# Antibody Fv design against a BlaI/MecI/CopY family regulator

A helical glutamate, flanked by an arginine and a lysine, was the distinctive feature of this site on a BlaI/MecI/CopY family transcriptional regulator from Peptostreptococcaceae. The sequence used may represent only one domain. Every structure and binding effect here was predicted by computer, and none was measured.

Target: MNFNIKRLPDGEFSIMKIIWGLNPPITTHDISQSSNFDVNLKPQTVLTILARLTEKGFLTSERKGKERLYTPIISEKEYLDIETGDFLHRYSGNSMGSLIKTLCNESKLTKQDLDDLKIWFSKKE

Starting Fv: VH: QVQLVESGGGLVKPGGSLRLSCAASGFTFSSHVMNWVRQAPGKGLEWVGRIVKKPNRVTTDHAAPVKGRFAISRDDSENTLYLQMNSLKTEDTAVYYCTTTEIDDDDLATIYFGVWGQGTMVTVSS VL: DIQMTQSPSSLSASVGDRVTITCRAGQSVEKLLNWYQQKPGKAPKLLIYAASSLQSGVPSRFSGSGSGTDFTLTISSLQREDFATYYCQQALVLHSFGGGTKVEIK

Modelled complex:
Amino acid sequence: MNFNIKRLPDGEFSIMKIIWGLNPPITTHDISQSSNFDVNLKPQTVLTILARLTEKGFLTSERKGKERLYTPIISEKEYLDIETGDFLHRYSGNSMGSLIKTLCNESKLTKQDLDDLKIWFSKKE
Amino acid sequence: QVQLVESGGGLVKPGGSLRLSCAASGFTFSSHVMNWVRQAPGKGLEWVGRIVKKPNRVTTDHAAPVKGRFAISRDDSENTLYLQMNSLKTEDTAVYYCTTTEIDDDDLATIYFGVWGQGTMVTVSS
Amino acid sequence: DIQMTQSPSSLSASVGDRVTITCRAGQSVEKLLNWYQQKPGKAPKLLIYAASSLQSGVPSRFSGSGSGTDFTLTISSLQREDFATYYCQQALVLHSFGGGTKVEIK
Repeated sequence: MNFNIKRLPDGEFSIMKIIWGLNPPITTHDISQSSNFDVNLKPQTVLTILARLTEKGFLTSERKGKERLYTPIISEKEYLDIETGDFLHRYSGNSMGSLIKTLCNESKLTKQDLDDLKIWFSKKE
Repeated sequence: QVQLVESGGGLVKPGGSLRLSCAASGFTFSSHVMNWVRQAPGKGLEWVGRIVKKPNRVTTDHAAPVKGRFAISRDDSENTLYLQMNSLKTEDTAVYYCTTTEIDDDDLATIYFGVWGQGTMVTVSS
Repeated sequence: DIQMTQSPSSLSASVGDRVTITCRAGQSVEKLLNWYQQKPGKAPKLLIYAASSLQSGVPSRFSGSGSGTDFTLTISSLQREDFATYYCQQALVLHSFGGGTKVEIK
């Protein structure tokens, strides 16, 4: 199928999640200061992940003095739309109602999520 | 099979311009990051730059010696990579290779140049 | 841009010799270090990726080791077809190559 919709490994996704919550341009220091940063990650591992994300076309970088500045190319919405679509394609053949029921039963949907879904469904009419 | 073929090399005077082409076949060109690497006669390999294309975006990176003088572009409908070289210097004399970046999610350290063309010679001389 | 220093720049060896080539990065590149072989008039060919992983089709006499700043390519028993120039390459901050090591017949 299309390589451009390939799911990111968890480590790369977690760094992108932090980056999407920051104002570009972004340094490795900015990433390490995020409340969502895994303090057990070594600085060189973060650099390796950034190198991979840049090669995969998720980031651009430019040098400014001693540091490298990163800017996301793909938005969080763009990525999640692709990943959700890919998941639903692989899930084909199963009831979407079953998926929703599973999420509710596993306490994966908050009250706010349910309220949002109710509003969304009412607009479909 | 998988193949890259460079063309467009030749003799050019300092200050001149030249455009190289790299024709790709046997793989999905549009899904690959592409690079230019050069090698001056009797010297080592030097990375020149790369191009990353997403559906609505194109980004490039260049090595410092060529930044602002060289421009990388691609035409995915023709499976072709380009290198536009302007303000050429005698130091730009080299064989120019195109190559693909290969990356593997099973190992964070797996980033290398996998497919190489045979190169095209550019000579910058008065 | 990460400076890559390769040593020696050339060496002479006989068939059957153990050959060791070193590469030093100006800053840590972790394991994002590759080795290429180039024969005269030919494009480079990948031998080793991720510092120590052998590319498919490459003879087992080739091995790589190291991480961080210091890396080694070893040919355990040099063969006639191994006379070539060898390059290291870092892939952590864009890309850069070492200066090369030419392995010549003694």

H: and L: mark the antibody's heavy and light chains, each numbered sequentially rather than by an antibody scheme. Unprefixed residues belong to the target.

In the starting model, the glutamate, E55, formed a salt bridge with H:R50 and hydrogen bonds with H:T101 and L:H95. CDR-H3 covered R52 and K56, CDR-H2 reached toward I73 and E78, and the light chain lay against Q44, L47, T48 and R68. Each candidate was built on and compared with the baseline, the best design up to that point.

## 1. L:E30Q

Carrying L:E30Q, the binder was predicted to attach with about equal firmness, and the baseline stood. The CDR-L1 glutamine rested against Q44 as the glutamate had, suggesting that this contact did not need a charge. New heavy-chain contacts with N4 and I5 brought no clear advantage.

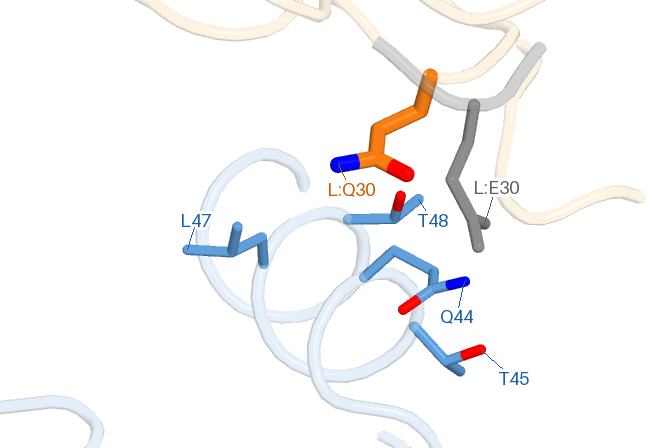
L:E30Q near Q44, T45, L47 and T48, with the old side chain gray, the new one orange and target residues blue. Dashes in these pictures mark polar contacts in a single prediction; the text follows the consensus of the predictions, so the two can differ.

## 2. H:D105W + H:L108E + H:I111M + L:L94I

The predicted affinity of this variant came out far behind the baseline's. No reliable binding mode emerged, so only the old contacts offered clues. In CDR-H3, H:D105 had paired with R52 and K56, H:L108 had lain against R52, and H:I111 had covered A51, R52 and E55. L:L94 had only grazed R68. Losing the aspartate's charge or disturbing the nonpolar packing could each have contributed.

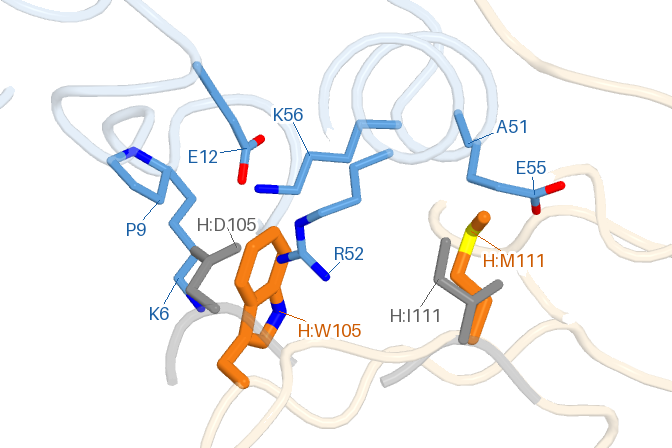
H:D105W and H:I111M laid onto the baseline pose, near K6, P9, R52, E55 and K56.

## 3. H:R50G + H:I103T

With H:R50G + H:I103T installed, the Fv was expected to be an inferior binder, and its placement was uncertain. Glycine could not replace the salt bridge from H:R50 to E55. Threonine offered less nonpolar surface than H:I103 for the long side chains of R52 and K56. Either loss might have explained the decline.

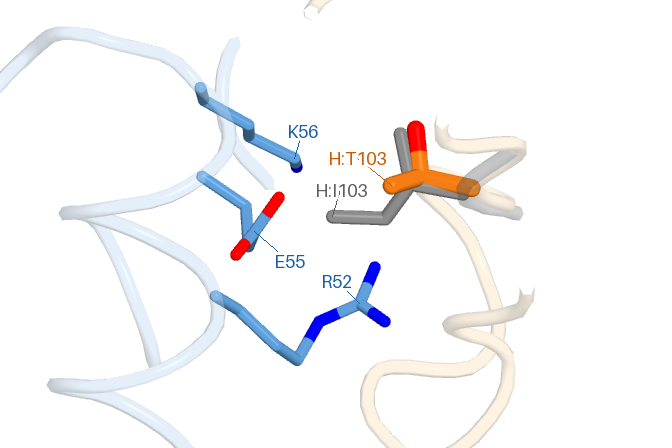
H:I103T laid onto the baseline pose, beside R52, E55 and K56.

## 4. H:R57K

H:R57K was annotated as roughly affinity-preserving in the prediction and was not adopted. Like arginine, the CDR-H2 lysine lay against I73, hydrogen-bonded to its backbone and formed a salt bridge with E78. Either long, positively charged side chain apparently served.

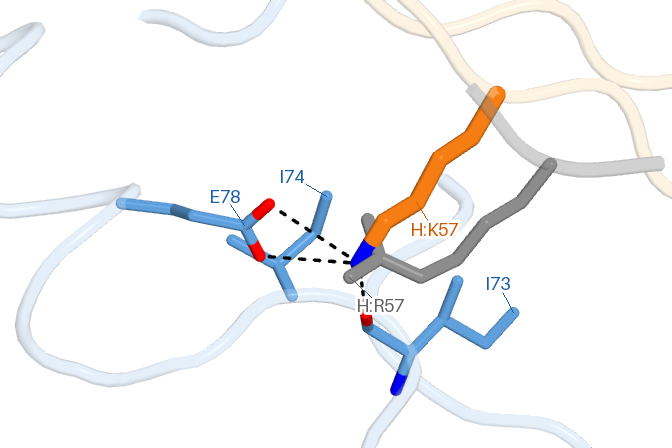
H:R57K beside I73, I74 and E78.

## 5. H:I111R + L:L94Y

Carrying H:I111R + L:L94Y, the binder was predicted to attach far less firmly, and it could not be placed with confidence. Arginine replaced an isoleucine that had fitted against A51, R52 and E55, possibly causing crowding or repulsion from R52. The bulky tyrosine might also have disturbed CDR-L3, although L:L94 had scarcely reached R68.

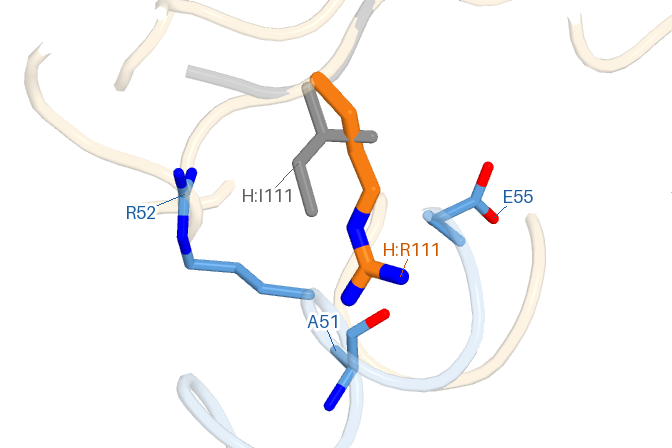
H:I111R laid onto the baseline pose, near A51, R52 and E55.

## 6. H:T101S

The computed affinity of H:T101S fell far behind the baseline's, with no dependable model of the complex. The CDR-H3 threonine had hydrogen-bonded to E55. Serine retains a hydroxyl and lacks only a methyl group, so that contact did not explain such a large drop in this background.

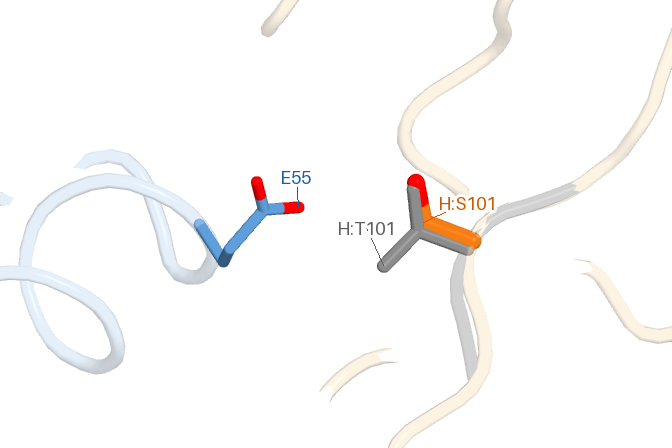
H:T101S laid onto the baseline pose, next to E55.

## 7. H:P55L

With H:P55L installed, the Fv was modelled as a far superior binder and became the baseline. The CDR-H2 proline had made no consistent target contact, whereas leucine reached I5, I74 and I82. Covering this hydrophobic patch probably accounted for the gain, although removing proline may also have relaxed the loop. The backbone hydrogen bond from H:D107 to R52 disappeared along the way.

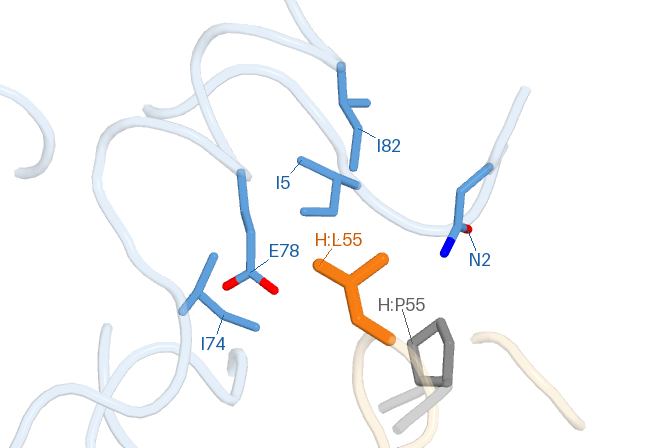
H:P55L among N2, I5, I74, E78 and I82.

## 8. H:K54I + H:I103V + L:V93I + L:H95P

This variant was annotated as strongly affinity-lowering in the prediction, and its position on the target was unresolved. Proline removed the L:H95 side chain that had hydrogen-bonded to E55, and may have bent CDR-L3. The other mutations altered residues lying against the target: H:K54 at G57 and I74, H:I103 at R52 and K56, and L:V93 at R68. None could be blamed individually.

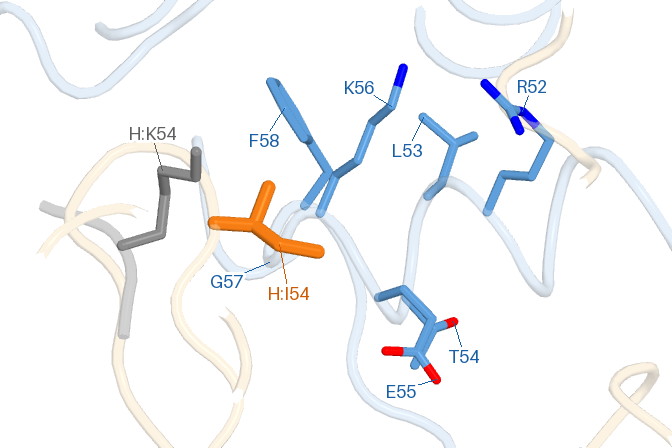
H:K54I laid onto the baseline pose, near the stretch from R52 to F58.

## 9. H:V52I + H:R57G + H:I111V + L:L92Y

Carrying these mutations, the binder was expected to attach far less firmly, and no trustworthy complex was obtained. Glycine removed the side chain that had linked H:R57 to I73 and E78. Valine shortened H:I111 over A51, R52 and E55, while tyrosine added bulk where L:L92 had met L47. H:V52 had only brushed T54 through G57. Both gaps and crowding were plausible causes.

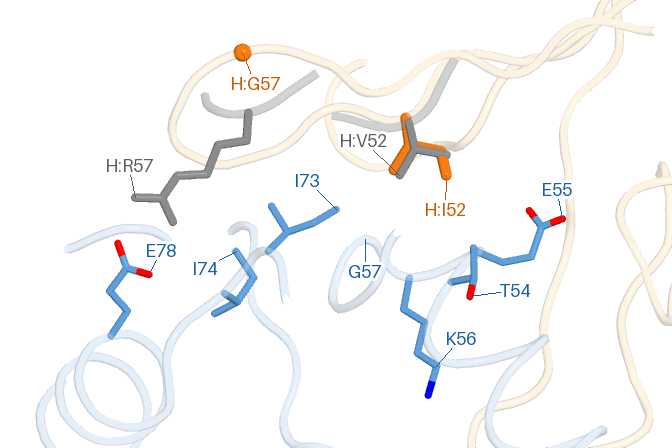
H:V52I and H:R57G laid onto the baseline pose, near E55, G57, I73 and E78.

## 10. H:D105W + H:L108M

The predicted affinity of H:D105W + H:L108M came out far behind the baseline's. Tryptophan lay against K6, K56 and F58 and hydrogen-bonded to the R7 backbone, while methionine extended the R52 contact of H:L108 to T48 and I49. However, the salt bridges that H:D105 had made with K6, R52 and K56 were gone, as was the hydrogen bond from L:E30 to T48.

New packing seemed a poor substitute for an acid in this basic cluster, even with E12 nearby. That reading also fitted candidate 2, though H:D105W was never tested alone.

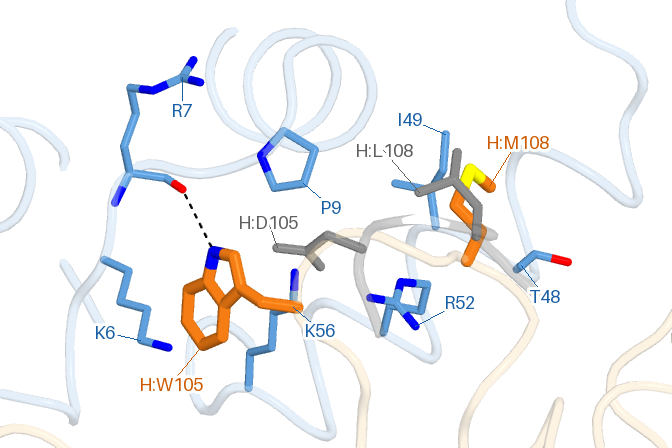
H:D105W and H:L108M near K6, R7, T48, I49, R52 and K56.

## 11. H:I103L + L:V93E

With H:I103L + L:V93E installed, the Fv was predicted to be a superior binder, and both mutations joined H:P55L in the baseline. Leucine kept the packing on R52 and K56 and also reached E55. In CDR-L3, glutamate preserved valine's contact with R68 and added salt bridges to R63 and R68. Elsewhere, L:E30 gained a hydrogen bond to the T48 backbone, and H:L108 lost its backbone bond to R52. Charge pairing was a likely source of the gain, but the two mutations were not separated.

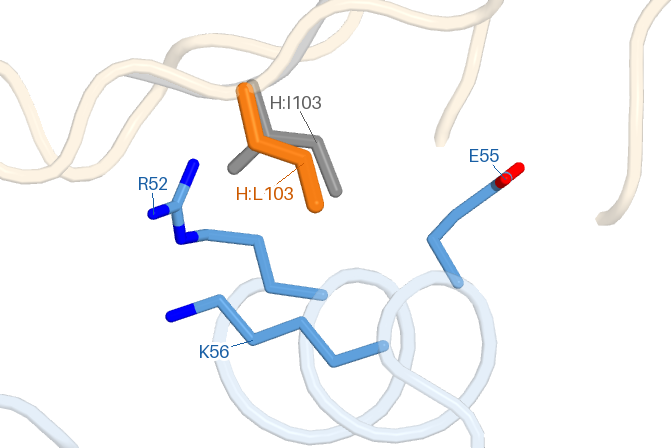
H:I103L beside R52, E55 and K56.

## 12. H:V33K + H:R57W + H:T110D + L:L92R

This variant was annotated as strongly affinity-lowering in the calculation and yielded no convincing binding mode. Tryptophan could not reproduce the salt bridge from H:R57 to E78, and arginine put a charge where L:L92 had touched the nonpolar L47. H:V33 had been at the fringe of E55, and H:T110 had bonded to R52 through its backbone. Their replacements looked complementary in charge, but any benefit was hidden in the combination.

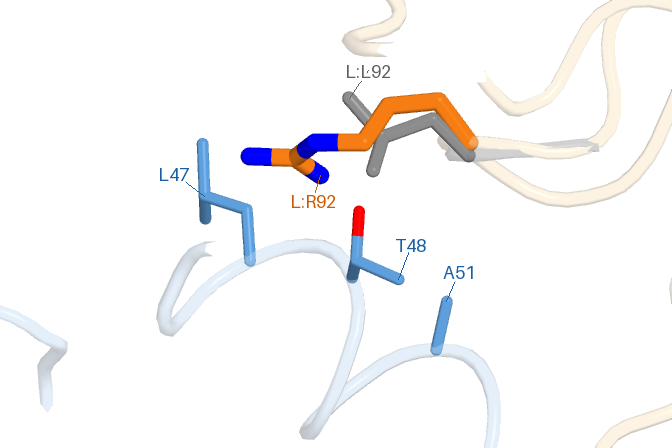
L:L92R laid onto the baseline pose, near L47, T48 and A51.

## 13. H:R50T + H:T101H + L:Q27M + L:L32Y

Carrying these mutations, the binder was predicted to attach far less firmly, and its orientation was unreliable. The heavy-chain mutations both affected E55, removing the H:R50 salt bridge and replacing the H:T101 hydroxyl with a larger ring. Tyrosine may also have crowded T48, where L:L32 had rested. L:Q27 had made only marginal contact with R63. Disruption around E55 was a reasonable but unproven explanation.

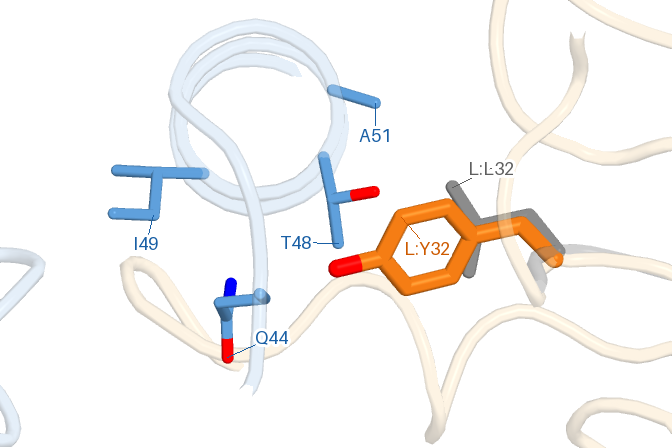
L:L32Y laid onto the baseline pose, near Q44, T48, I49 and A51.

## 14. H:S31E + L:E30D

The predicted affinity of H:S31E + L:E30D came out about even, leaving the baseline unchanged. H:S31 had skimmed N4, and its replacement only skimmed K6. The shorter L:D30 kept a hydrogen bond to T48 and met Q44, giving up contacts with T45, L47 and the T48 backbone. H:K54 also lost a hydrogen bond to the N4 backbone. These peripheral rearrangements seemed to have little net effect.

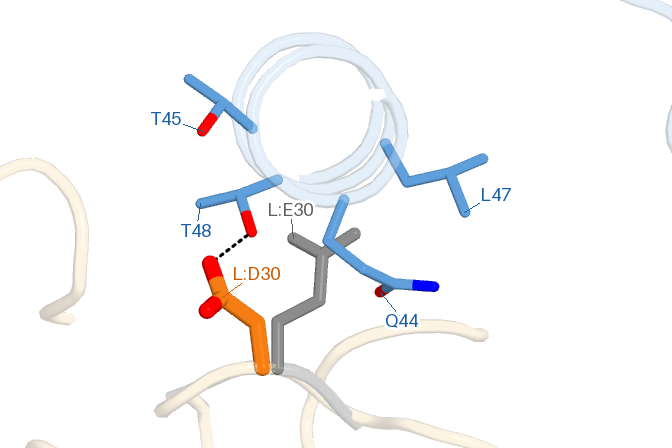
L:E30D near Q44, T45, L47 and T48.

## 15. H:V33T + H:K54L + H:T101S + L:E30D

With these mutations installed, the Fv was expected to be a superior binder and became the baseline. In CDR-H1, threonine hydrogen-bonded to the E55 backbone, which valine's side chain could not do. H:L54 gave up lysine's bond to the N4 backbone, kept the G57 and I74 contacts, and reached the hydrophobic I5 and F58. L:D30 met Q44 and T48 as in candidate 14.

H:S101 preserved threonine's hydrogen bond and packing with E55. Its poor showing in candidate 6 therefore appeared to depend on context or to reflect modelling uncertainty. The new hydrogen bond and nonpolar packing were plausible sources of the gain, but neither was isolated.

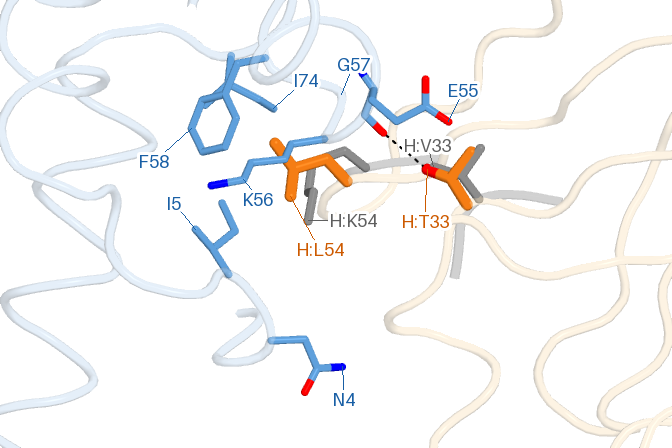
H:K54L and H:V33T near I5, E55, G57, F58 and I74.

## Resulting design

Candidate 15 was the best overall, with a confidently modelled interface and predicted binding far stronger than the starting Fv's. It carried H:V33T + H:K54L + H:P55L + H:T101S + H:I103L + L:E30D + L:V93E.

Final Fv: VH: QVQLVESGGGLVKPGGSLRLSCAASGFTFSSHTMNWVRQAPGKGLEWVGRIVKLLNRVTTDHAAPVKGRFAISRDDSENTLYLQMNSLKTEDTAVYYCTTSELDDDDLATIYFGVWGQGTMVTVSS VL: DIQMTQSPSSLSASVGDRVTITCRAGQSVDKLLNWYQQKPGKAPKLLIYAASSLQSGVPSRFSGSGSGTDFTLTISSLQREDFATYYCQQALELHSFGGGTKVEIK

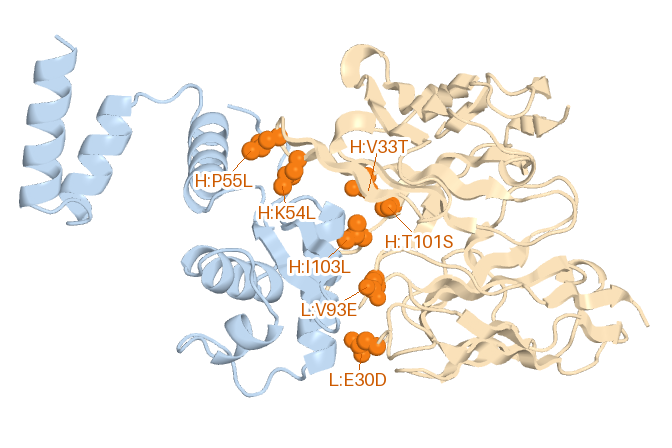
The final complex, with the target pale blue, the binder pale orange and side chains that differ from the start as orange spheres.

## What the predictions favored

The clearest preference was for leucine at H:55, against the I5, I74 and I82 patch. The best design extended that hydrophobic cover with H:L54. It surrounded E55 with polar partners: H:R50, L:H95, a small hydroxyl side chain at H:101, and H:T33 at the backbone.

The predictions also favored matched charges, with H:D105 facing K6, R52 and K56, L:E93 facing R63 and R68, and arginine or lysine at H:57 facing E78. Medium-sized aliphatic residues suited H:103 and H:111 around R52, and L:32 and L:92 against T48 and L47. L:30 tolerated glutamate, glutamine or aspartate.

The changes to avoid, judging only from combined mutations, were removing the charge at H:50, H:57 or H:105, putting proline at L:95, replacing H:I111, and placing bulkier residues at L:32 or L:92.